Client: The target is flagellar assembly protein H from Pelotomaculum sp. PtaU1.Bin035, possibly just one domain of it: MIEKAKRDEVSALAGARAEGKAEGKAEGRAEGKAEGRQEAICMYLRARFGDASQGLQQQIGEISKLEALDKIINKIYTANSLEEARAVIDGATK

The starting design is an 83-residue minibinder: MSARERARRALERRDEGRKESYREMKEIALRIYARLLELIRRGLPPEEAERRAKELAEMLRRFMEAVAGLEEELAERAARRAQ

Where does it sit?

Consultant: On a helical surface. The binder's first helix runs along target G28, G32 and G36, which are flanked by charged side chains. Both binder helices reach a more hydrophobic patch around target A40, M43, Y44, I73 and Y77. All structures and binding outcomes here are computed rather than measured. Each variant is compared with the parent, the best design so far.

Client: Is S21A likely to make the binder stickier toward the target?

Consultant: No, likely far less sticky. Binder S21, in the first helix, lies against target K33 and G36 and hydrogen-bonds to K33 and R37. The variant has no reliable pose, plausibly because alanine lacks the hydroxyl that helps anchor this stretch.

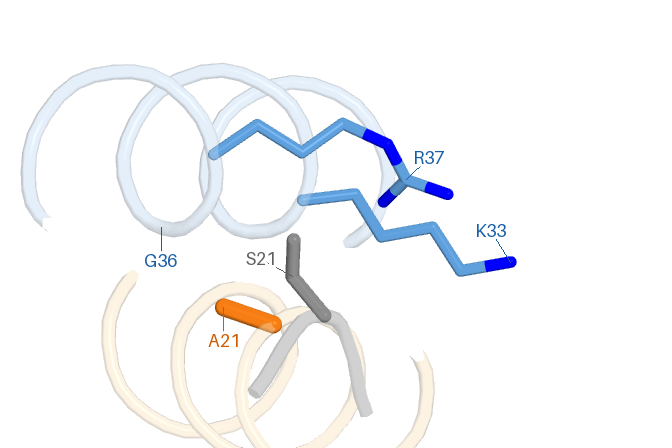
S21A beside target K33, G36 and R37, with the old side chain gray, the new one orange and target residues blue. Throughout, dashed lines are the polar contacts of just the one model drawn; some don't hold up in repeat predictions, and the text doesn't count them.

Client: If G17T were the only difference from the parent, would binding remain the same?

Consultant: No, it is predicted to fall sharply. Binder G17, a turn earlier, only grazes target R29, G32 and K33. With threonine, no convincing complex forms. The helices may approach too closely here to admit a branched side chain.

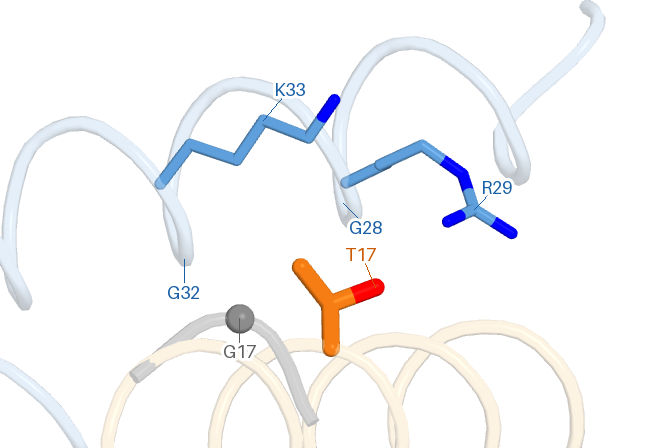
G17T with target G28, R29, G32 and K33.

Client: Can you tell me whether F63I damages the interface?

Consultant: Yes, binding likely suffers. Binder F63, in the second helix, rests against target A40, Y44 and Y77. The isoleucine variant's placement is uncertain. It stays hydrophobic, but probably cannot fill that space as a flat ring does.

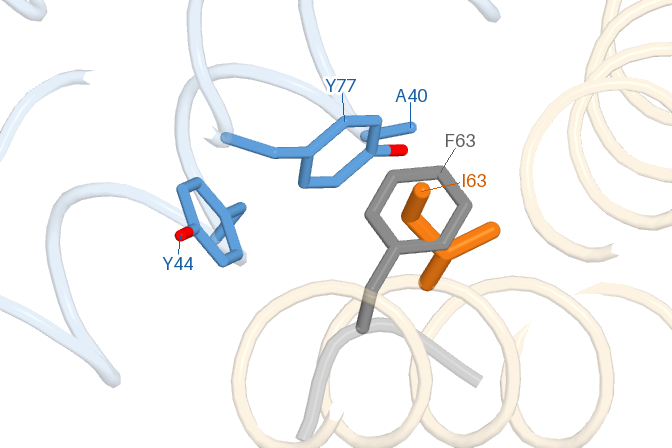
F63I with target A40, Y44 and Y77.

Client: What's the likely effect of G17W?

Consultant: Likely a large loss in binding, with no dependable pose. Tryptophan puts the bulkiest side chain where glycine skims target G32 and its neighbors, and presumably forces the helices apart.

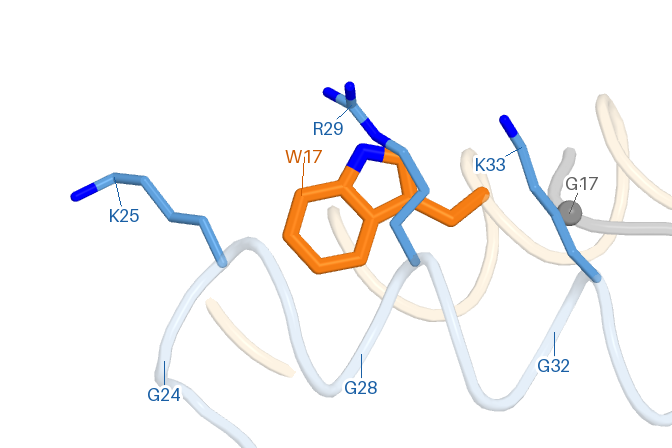
G17W with target G28, R29, G32 and K33.

Client: Does G17F strengthen the binder's hold?

Consultant: No, predicted binding gets much weaker, again without a settled pose. Threonine, tryptophan and phenylalanine all fare badly, which suggests that glycine's light contact reflects a lack of room.

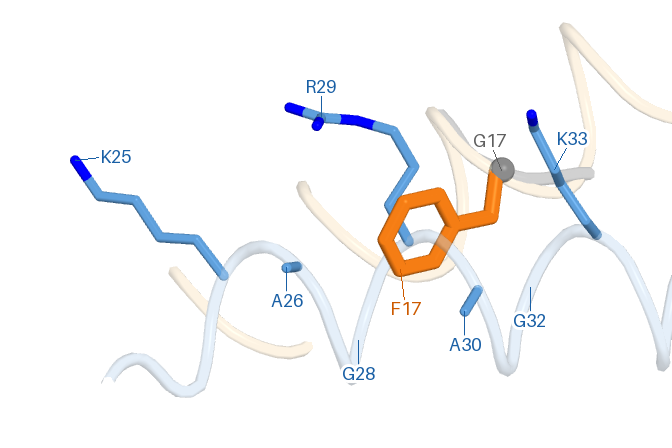
G17F with target G28, R29, G32 and K33.

Client: Is R62W likely to make the binder stickier?

Consultant: No, likely less sticky. Binder R62, in the second helix, merely brushes target A47 and R48, and the tryptophan variant cannot be placed with confidence. Such sparse contacts don't explain the loss.

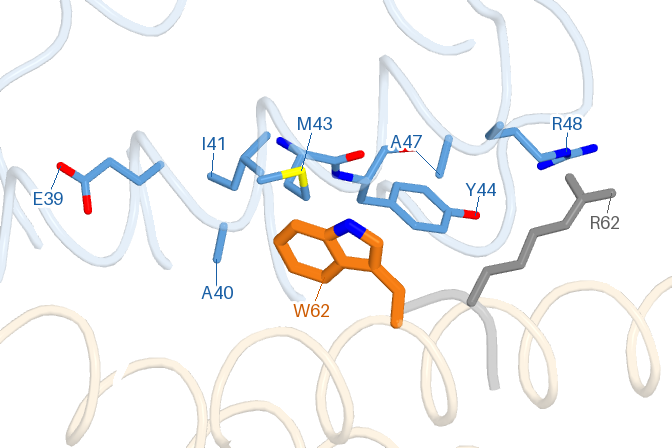
R62W with target M43, Y44, A47 and R48.

Client: With Y33F as the only change, would binding stay the same?

Consultant: No, it is expected to increase greatly. Binder Y33, in the first helix, has no consistent target contact, whereas F33 nestles against target Y44 and Y77. Shedding the hydroxyl probably lets the ring enter this patch without burying a polar group. Elsewhere, binder M25 gains contact with target I41, binder M59 meets target Y44, and binder R62 hydrogen-bonds to the backbone of target A47. This variant becomes the parent.

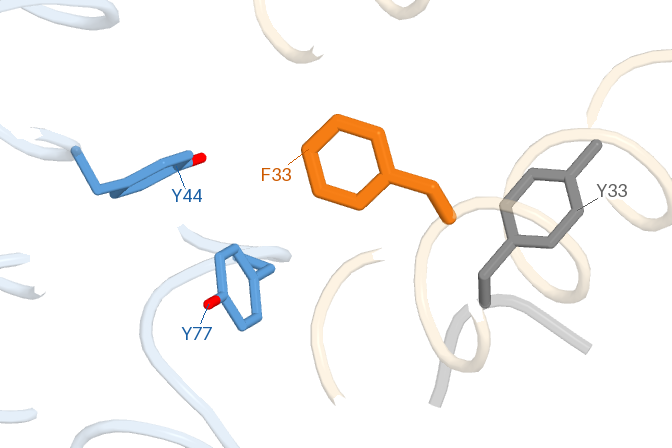
Y33F with target Y44 and Y77.

Client: Does S21A damage the interface of this new parent?

Consultant: Yes, binding likely suffers, though less drastically than before. Alanine keeps the packing against target K33, G36 and R37 but loses the hydrogen bonds to R37 and the K33 backbone. That points to the hydroxyl as serine's advantage.

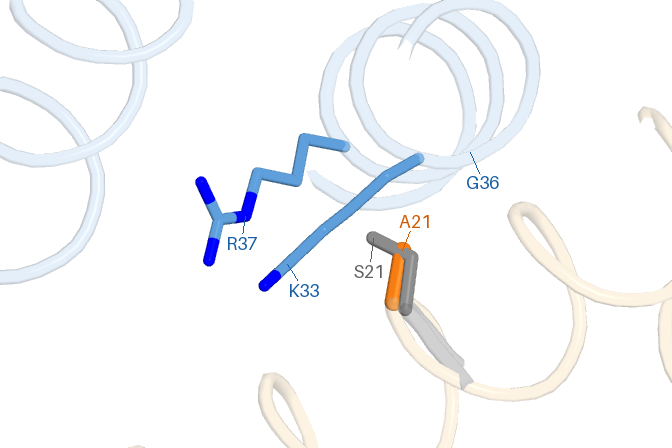
S21A with target K33, G36 and R37.

Client: What should I expect from Y22E?

Consultant: Likely a large loss in binding. Binder Y22, in the first helix, covers target G36 and hydrogen-bonds to target E39. The variant has no trustworthy pose. Glutamate removes the ring and probably repels the acid that tyrosine paired with.

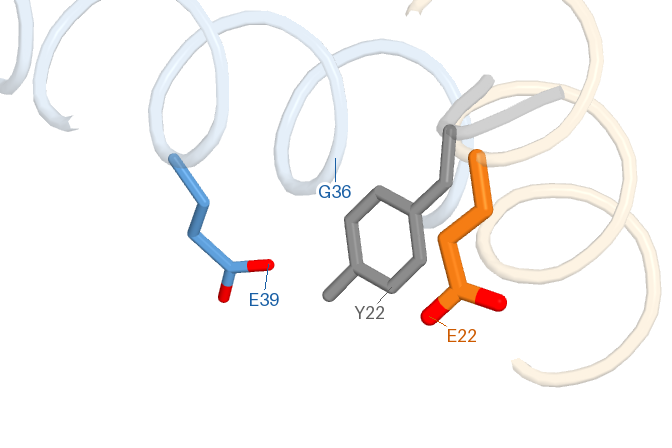
Y22E with target G36 and E39.

Client: Does R14E tighten the binder's grip?

Consultant: No, the modeled grip gets much weaker. Binder R14, early in the first helix, lies on target G28 and forms salt bridges with target E31 and E35. Reversing its charge presumably turns attraction into repulsion, and no clear pose emerges.

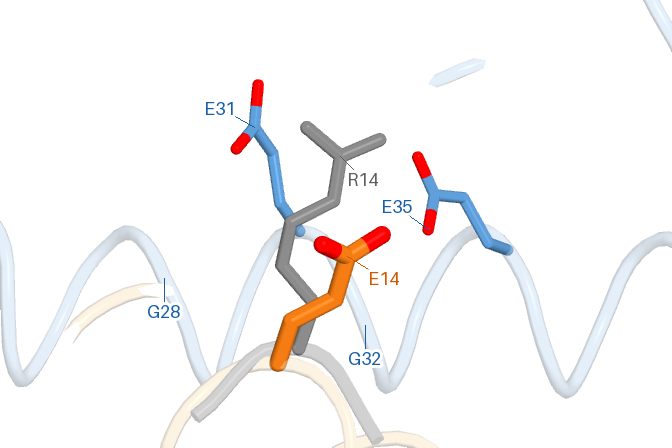
R14E with target G28, E31, G32 and E35.

Client: Is M25L likely to make the binder stickier?

Consultant: No, likely far less sticky. Binder M25 reaches from the first helix to target A40, I41 and I73, while the leucine variant finds no reliable placement. Both residues are hydrophobic, so the space may need methionine's slender, flexible chain.

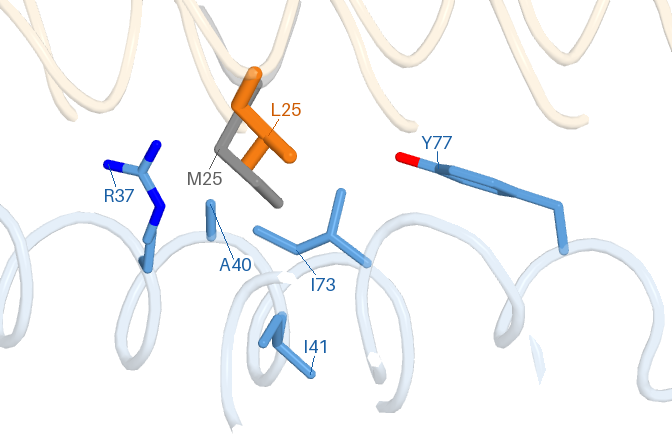
M25L with target A40, I41 and I73.

Client: If only M59I differed, would binding be unchanged?

Consultant: No, it is predicted to rise substantially. In the second helix, methionine and isoleucine both lean on target Y44 and R48, so the contacts don't explain the gain. The more rigid isoleucine may simply fit better. This variant, carrying Y33F+M59I, is now the parent.

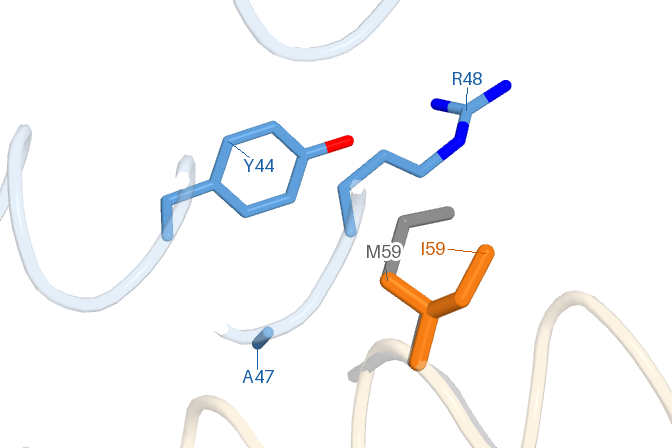
M59I with target Y44, A47 and R48.

Client: Would you say I28T harms the interface?

Consultant: Yes, binding likely suffers badly. Binder I28, in the first helix, sits against target I73 and Y77. The variant adopts a different pose, with T28 against target G36 and R37. Smaller, polar threonine probably cannot maintain the original hydrophobic contact.

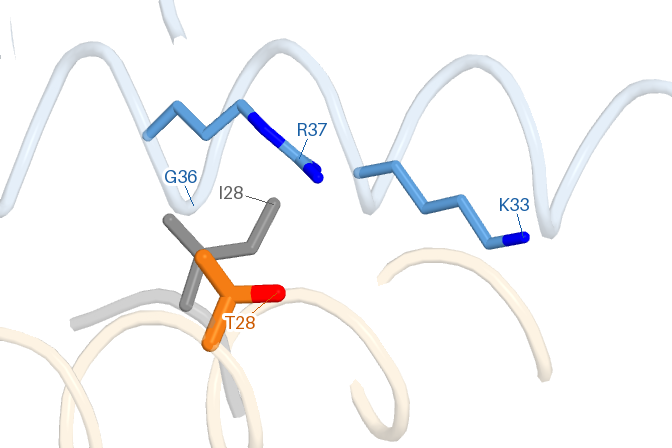
I28T with target K33, G36 and R37.

Client: What's the likely effect of E16K?

Consultant: Likely no real change, so the parent stays. Binder E16, in the first helix, forms a salt bridge with target R29. Lysine still touches R29, despite their like charges. The bridge seems to contribute little, perhaps because it is exposed to water.

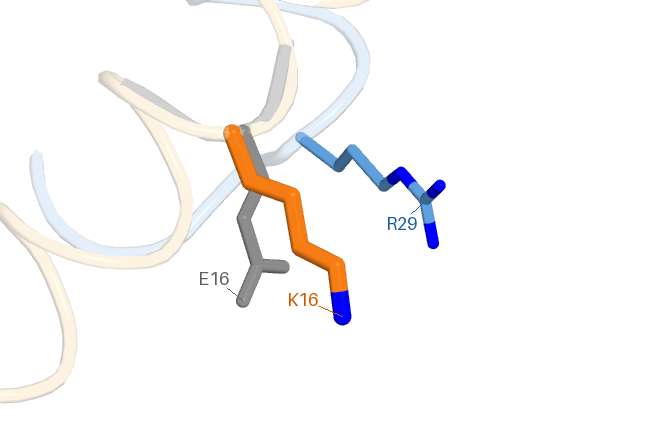
E16K with target R29.

Client: Does F63Y strengthen the hold on the target?

Consultant: No, computed binding gets much weaker, and the pose is uncertain. In this parent, binder F63 fits among target M43, Y44 and Y77, where an added hydroxyl may be crowded or lack a partner. Together with F63I, this suggests the site needs both a ring and a nonpolar tip.

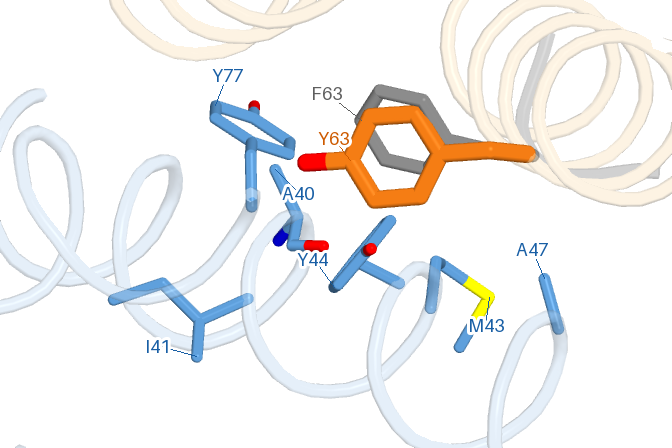
F63Y with target M43, Y44 and Y77.

Client: Is R14E likely to make the current parent stickier?

Consultant: No, likely far less sticky. Binder R14 still bridges to target E31 and E35, and glutamate again leaves no credible pose. The gains at the hydrophobic patch apparently cannot offset this charge reversal.

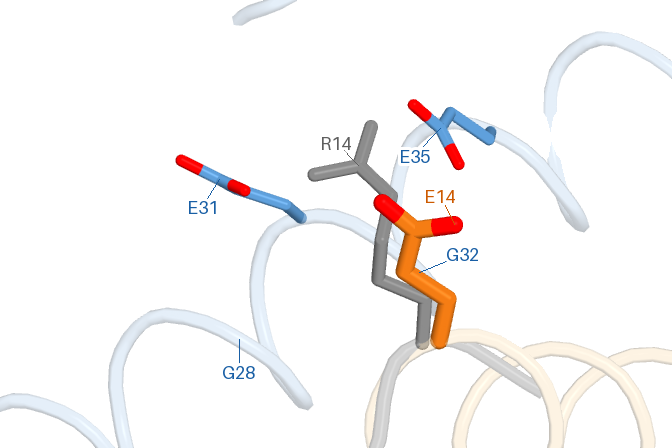
R14E with target G28, E31, G32 and E35.

Client: Which design comes out best?

Consultant: Y33F+M59I, which has a confidently modeled interface and is predicted to bind far better than the start: MSARERARRALERRDEGRKESYREMKEIALRIFARLLELIRRGLPPEEAERRAKELAEILRRFMEAVAGLEEELAERAARRAQ

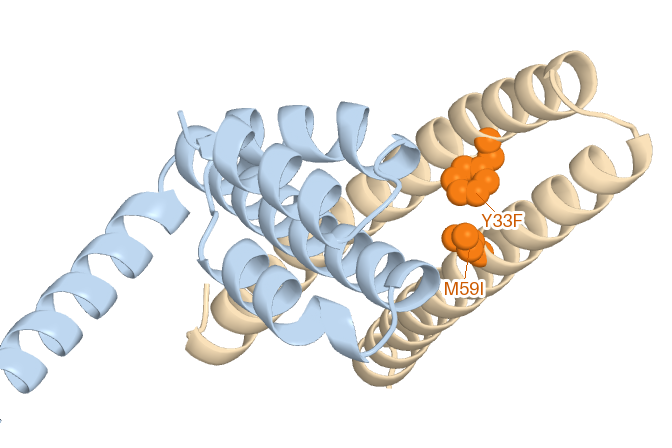
The final complex, with the target pale blue, the binder pale orange and the Y33F and M59I side chains as orange spheres.

Client: So what does this target want from a binder?

Consultant: The predictions favor a nonpolar cluster around target Y44 and Y77: phenylalanine at binder positions 33 and 63, isoleucine at 28 and 59, and methionine at 25 reaching toward target I41 and I73. Shape appears to matter, since swaps between hydrophobic residues go both ways.

Along the target's glycine-rich helix, they favor binder G17 for close approach, S21 for hydrogen bonds to target K33 and R37, and Y22 and R14 to meet the target's glutamates. Binder R18, E20 and E24 also form salt bridges, but no variant tests them, and position 16 tolerates either charge.

On the binder, they argue against bulk at 17, alanine at 21, acids at 14 or 22, leucine at 25, isoleucine at 63, tryptophan at 62, and hydroxyls at 28, 33 or 63.